Side-chain substitutions in a minibinder against an iron-molybdenum cofactor biosynthesis domain

The target is a dinitrogenase iron-molybdenum cofactor biosynthesis domain-containing protein from the TACK group of archaea, and the sequence here may be just one domain of it. The binding site consists mostly of loops, with some strand and helix residues.

Target sequence: MVRICVPTMGWGGLDEEVSEHFGRAPTFTLVELETGEVKVVPNTGRHMGGGPLPAEVLKDWKVNVLICSGIGPRAANLLKASGVEVYCGNSRTVREAIEDFKAGRLLRFQGERSTCPEHRGL

Starting design, a minibinder of 68 residues with three helices: QSPAERWVANVDPDEFRRNFALHLKYFTSPDAPDPAPPGSPSSLRAKRGYLEMYARVERLLAERAARQ

On the target, W11, V40 and P42 offer nonpolar surface. One loop carries E17, E20, H21 and R24, a glycine-rich loop runs from N43 to P52, and G72 leads into a helix at P73, R74 and A75. Every structure and outcome here is a computed prediction, not a laboratory measurement. Each design is compared with the working design, meaning the best so far, which at first is the starting sequence.

The first design is S43A, in binder helix 3, where the serine has no stable contact with the target. The substitution is predicted to leave binding about where it was. The alanine only grazes target H21, and binder H23 loses its packing against target M48. The hydroxyl seems dispensable here, but with nothing gained, the working design stays.

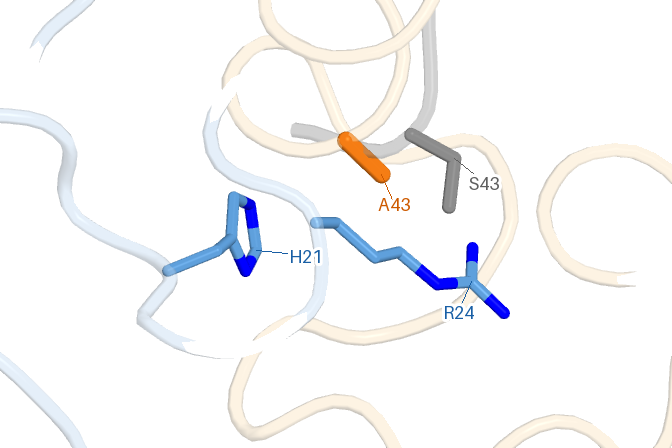
S43A near target H21 and R24, with the old side chain in gray, the new one in orange and target residues in blue. In every panel, a dashed line is a polar contact in that particular model; the text goes by what most predictions agree on, which may be fewer bonds.

R6Y replaces a helix 1 arginine that just brushes target V38. If I had to sum up the prediction briefly, it'd be much worse. The variant has no reliably modelled pose, and so faint an original contact doesn't explain so large a loss.

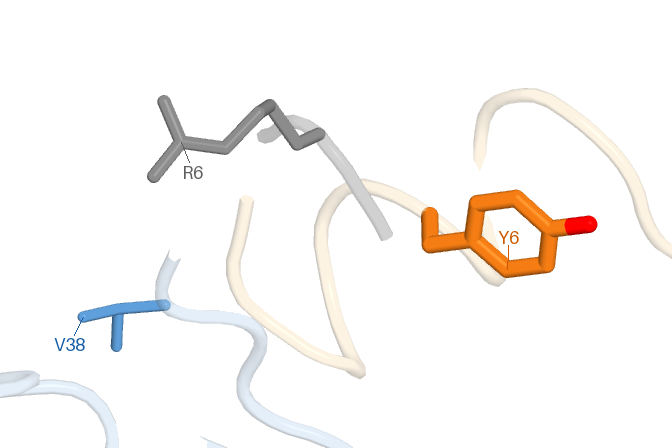
R6Y beside target V38, with the variant laid onto the earlier design's pose.

A4L enlarges a helix 1 alanine that rests against target W11. This variant is expected to bind far less avidly than the working design. No convincing complex emerges, perhaps because a space that suits a methyl group cannot take a leucine.

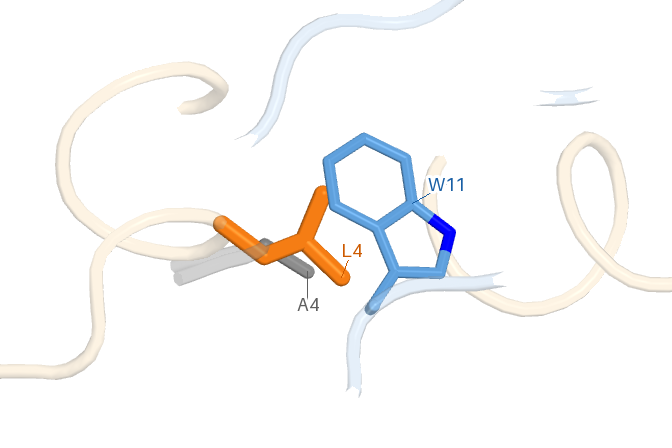
A4L beside target W11, overlaid on the earlier design's pose.

Next consider W7I, at a helix 1 tryptophan that lies against target W11, V41 and P42. It is predicted to worsen binding, and the binder's placement becomes uncertain. Isoleucine is hydrophobic too, but probably cannot cover the surface that a broad, flat indole does.

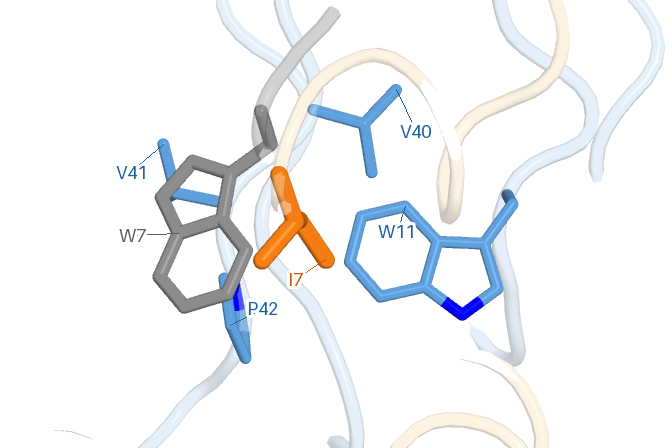
W7I with target W11, V40, V41 and P42, overlaid on the earlier design's pose.

Y50F removes the hydroxyl from a helix 3 tyrosine that touches target N43 and hydrogen bonds to its backbone and side chain. In a word, the prediction is neutral. Phenylalanine only skims target P26 and N43, so those hydrogen bonds appear to add little, possibly because water serves N43 about as well. The working design keeps its tyrosine.

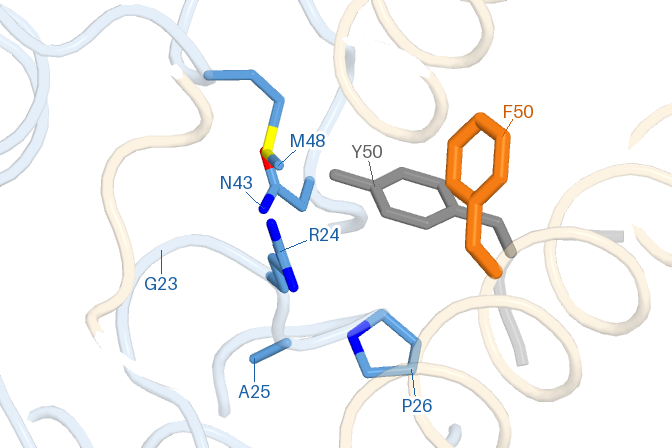
Y50F among target residues including P26 and N43.

Y26R puts a positive charge in helix 2, where the tyrosine leans on target M48. The variant is expected to bind about as well as the working design, and is not kept. Arginine makes only glancing contact with target R24 and G49, suggesting that the ring's packing matters little in this design.

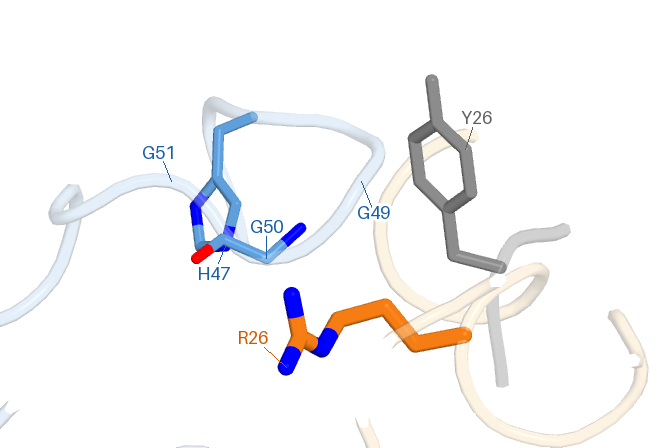
Y26R near target H47, G49, G50 and G51, with the old binder laid onto the new pose.

Now take F16L, at a helix 2 phenylalanine that sits against target T44. Predicted binding falls sharply, and no trustworthy pose remains. Leucine keeps the nonpolar character, so the ring's size or shape probably matters, either at the interface or within the binder's own fold.

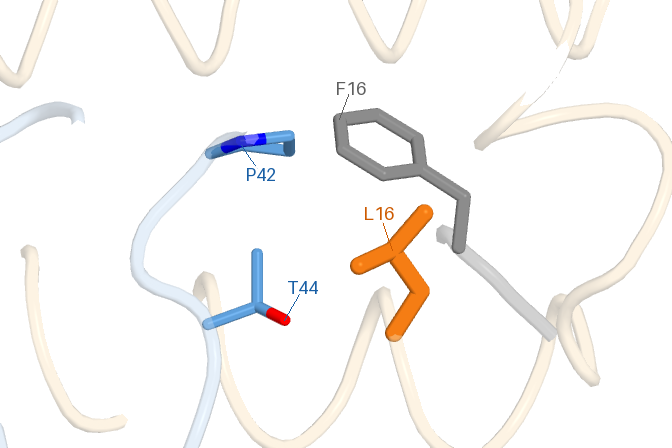
F16L beside target P42 and T44.

D34E lengthens an aspartate in a binder loop that forms a salt bridge with target R24. I'd sum up the computed effect as neutral, so the aspartate stays. Glutamate lies against R24 without the salt bridge, which suggests that this exact pairing is not essential here.

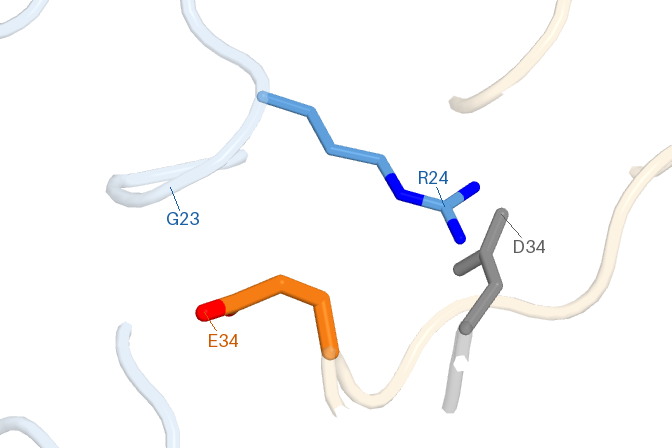
D34E near target G23 and R24, with the old binder laid onto the new pose.

P3K changes a proline early in helix 1 that contacts target V40. The variant is predicted to bind much less avidly than the working design, and cannot be placed with confidence. A flexible, charged lysine may be a poor replacement for a compact ring that both meets the valine and suits the start of a helix.

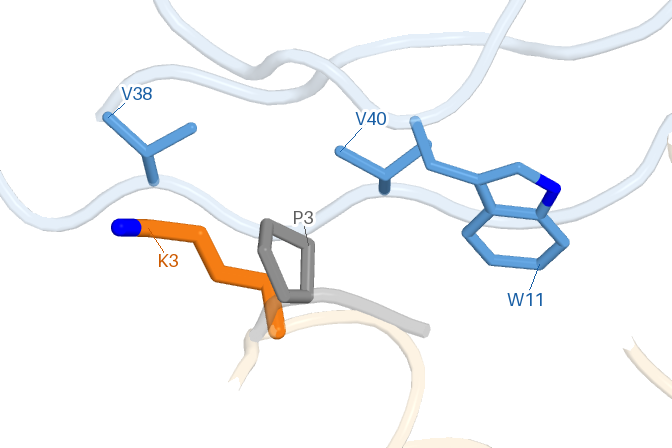
P3K with target W11, V38 and V40, overlaid on the earlier design's pose.

Consider W7M, which returns to the binder tryptophan spanning target W11, V41 and P42. It greatly worsens modelled binding, leaving no dependable pose. Neither branched isoleucine nor flexible methionine stands in for the indole, so hydrophobicity alone seems insufficient.

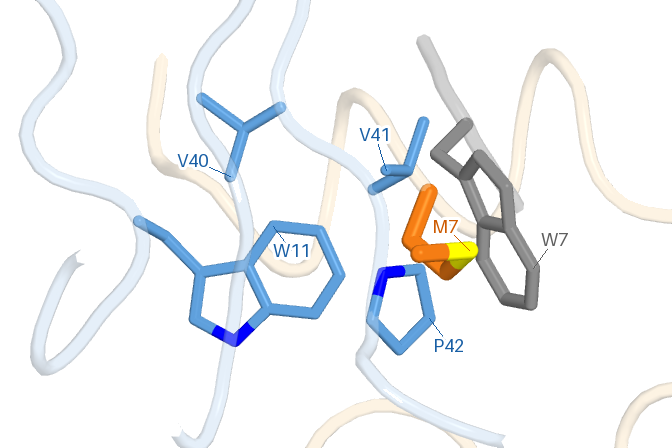
W7M with target W11, V40, V41 and P42, overlaid on the earlier design's pose.

H23L replaces a helix 2 histidine nestled against target T44, G45 and M48. The prediction, in a word, is worse. The pose is too uncertain to read contacts from, but a loop rich in backbone polar groups may suit a flat, polar imidazole better than a leucine.

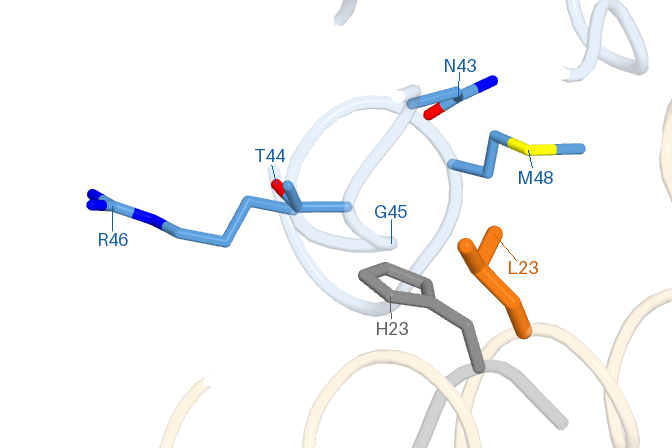
H23L beside target N43, T44, G45, R46 and M48.

V57W puts the largest side chain in place of a helix 3 valine that touches target W11. This design is expected to bind far more weakly than the working design, and it yields no credible complex. As with A4L, crowding around target W11 is a plausible cause.

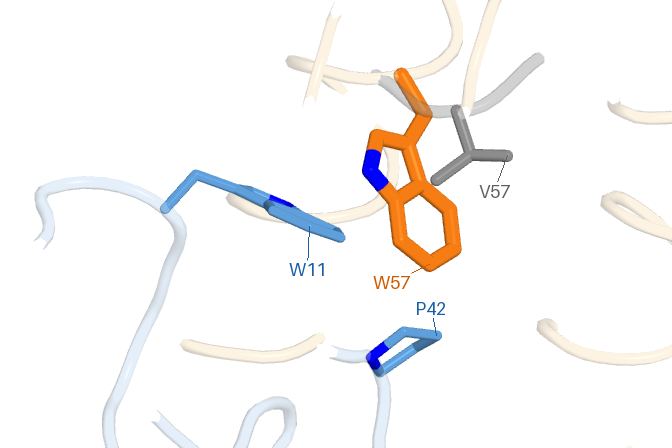
V57W beside target W11 and P42.

S43Q revisits the helix 3 serine that lacks a steady partner on the target. It leaves predicted binding essentially alone. Glutamine just reaches target R24, and binder Y26 gains a backbone hydrogen bond to that arginine, but neither seems to count for much. The serine stays.

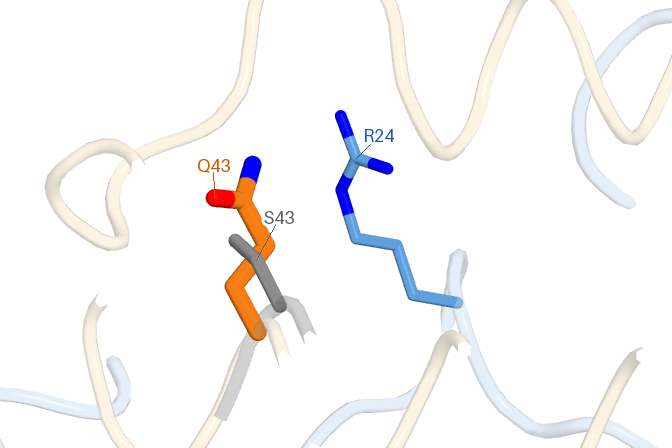
S43Q beside target R24.

F27L exchanges a helix 2 phenylalanine lying against target R24 for leucine. My word for this prediction would be neutral. Leucine keeps the packing and its backbone hydrogen bonds to R24, while binder H23 loses contact with target M48. An aromatic ring appears unnecessary here. The starting sequence is still the working design.

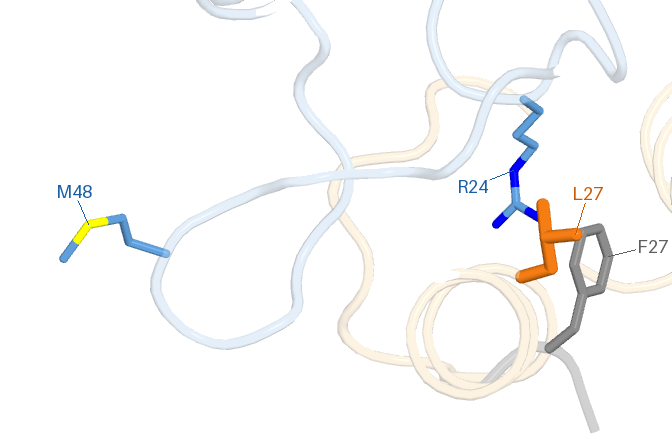
F27L with target R24 and M48.

P33D introduces an acid at a binder loop proline that has no lasting target contact. The variant is predicted to bind far more avidly, and it becomes the working design. The aspartate settles against target G72 and R74 and hydrogen bonds to the backbone of R74 and A75. Backbone NH groups in the first turn of a helix lack partners within that helix, and a short carboxylate suits them well, so the aspartate probably caps the target helix. Elsewhere, binder Y26 gains packing against target G23, R24 and G51, while binder R45 loses its salt bridge to target E17. Some of the benefit may therefore come from a wider adjustment of the interface.

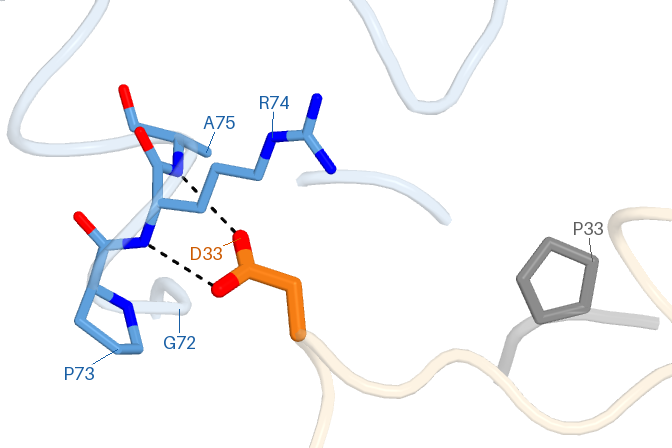
P33D with target G72, P73, R74 and A75, with the old binder laid onto the new pose.

With P33D in place, consider N19R, at a helix 2 asparagine that rests on target T44. It improves predicted binding and is carried forward. Arginine keeps that contact and adds a hydrogen bond to T44. Binder H23 also gains a hydrogen bond to the backbone of target G51, and the salt bridge from binder R45 to target E17 returns. The longer side chain, with its hydrogen-bond donors at the tip, may help seat helix 2 against the glycine-rich loop.

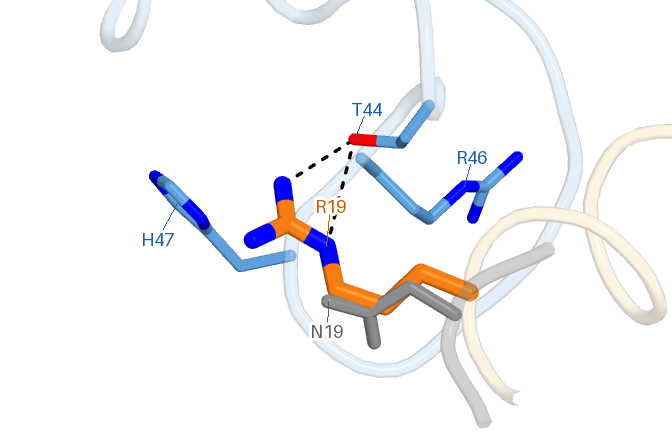
N19R beside target T44, R46 and H47.

Y50S removes the ring from the helix 3 tyrosine, which now touches target P26 and hydrogen bonds to the backbone of target N43. The computed result is best described as neutral, and the working design is unchanged. Serine scarcely reaches target R24, A25 and P26, and binder H23 and R45 lose their links to target G51 and E17, respectively. Together with Y50F, this suggests that the tyrosine contributes less than its contacts imply.

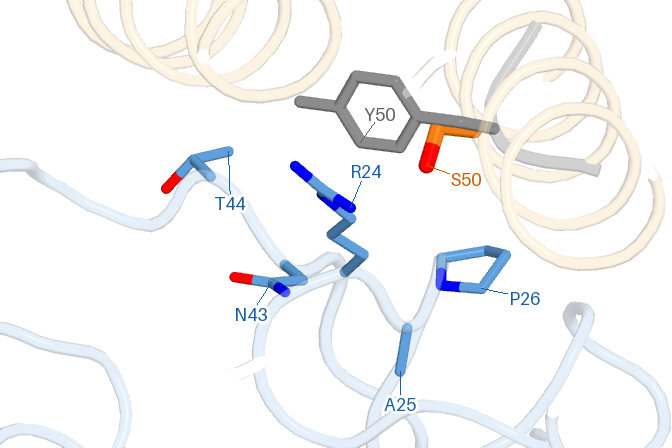
Y50S with target R24, A25, P26, N43 and T44.

F27I places a beta-branched side chain where the helix 2 phenylalanine meets target R24. The variant is expected to bind more avidly than the working design, and replaces it. Isoleucine still lies against R24, and its backbone hydrogen bonds to it. Binder S43 gains a hydrogen bond to the same arginine and the backbone of binder M53 gains one to target W11, while binder Y26 stops packing against target R24. Isoleucine's shape may let the arginine settle among more polar partners. Leucine makes the same direct contacts without a gain, but in a design lacking P33D/N19R, so shape and background cannot be separated.

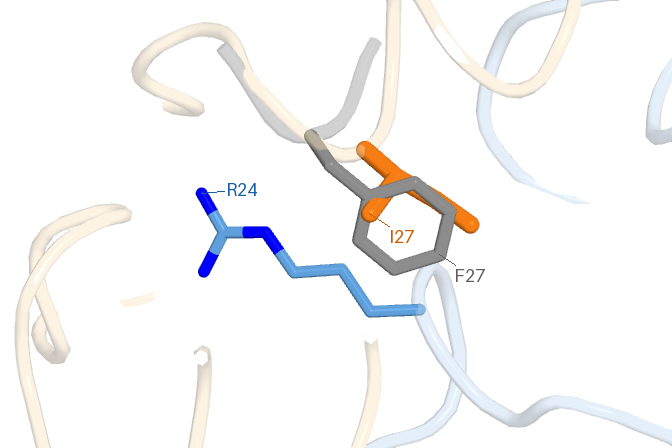
F27I beside target R24.

Now consider L22Y, at a helix 2 leucine in contact with target G49. It is predicted to make little difference to binding, and is not kept. Tyrosine covers target M48 as well as G49. Binder R19 gains a hydrogen bond to target H47 but leaves G49, and binder H23 trades packing against target G50 for contact with G45 and a hydrogen bond to the G23 backbone. The bond from binder M53 to target W11 disappears. These gains and losses may simply cancel.

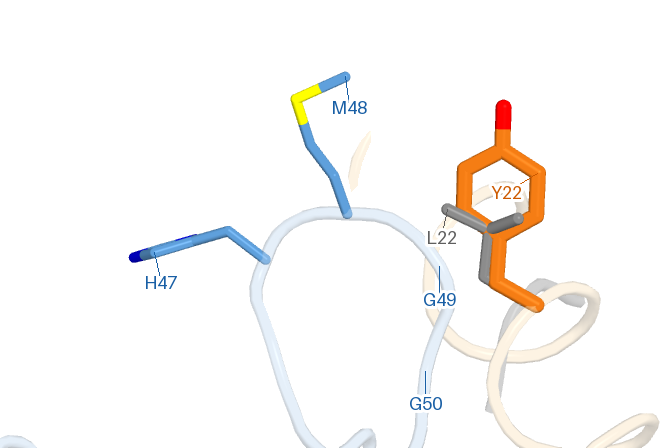
L22Y with target H47, M48, G49 and G50.

The best design overall is N19R/F27I/P33D. It is predicted to bind far better than the start, and its interface is modelled with confidence.

Final sequence: QSPAERWVANVDPDEFRRRFALHLKYITSPDADDPAPPGSPSSLRAKRGYLEMYARVERLLAERAARQ

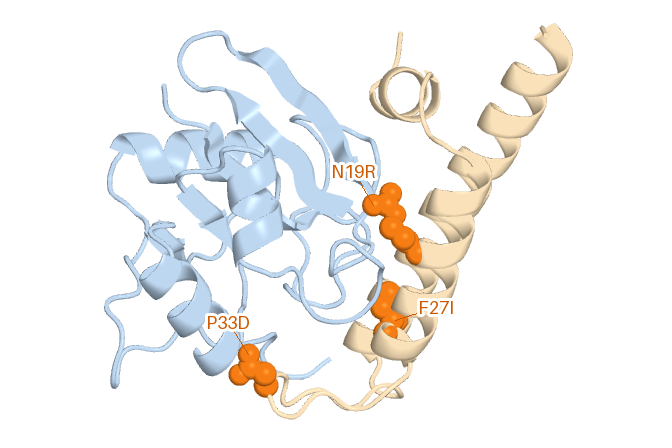
The whole final complex, with the target in pale blue, the binder in pale orange and the side chains that differ from the start as orange spheres.

The predictions favor a close fit around target W11, V40, P42 and T44. On the binder, that means proline at 3, a small residue at 4, tryptophan at 7, phenylalanine at 16 and a compact residue at 57. They disfavor extra bulk at 4 or 57, lysine at 3, and the aliphatic replacements tried for the rings at 7, 16 and 23. Arginine, which hydrogen bonds to the backbone of target V38 in the final complex, is strongly preferred to tyrosine at 6.

Across the more polar part of the site, the predictions favor aspartate at binder position 33 to meet the backbone of target R74 and A75, the largest gain in the series. They also favor arginine at 19 and histidine at 23 along the target's glycine-rich loop, and isoleucine at 27 against target R24. Binder positions 22, 26, 34, 43 and 50 tolerate the substitutions tried, although 26, 34 and 43 are varied only in the starting sequence and make additional contacts in the final design.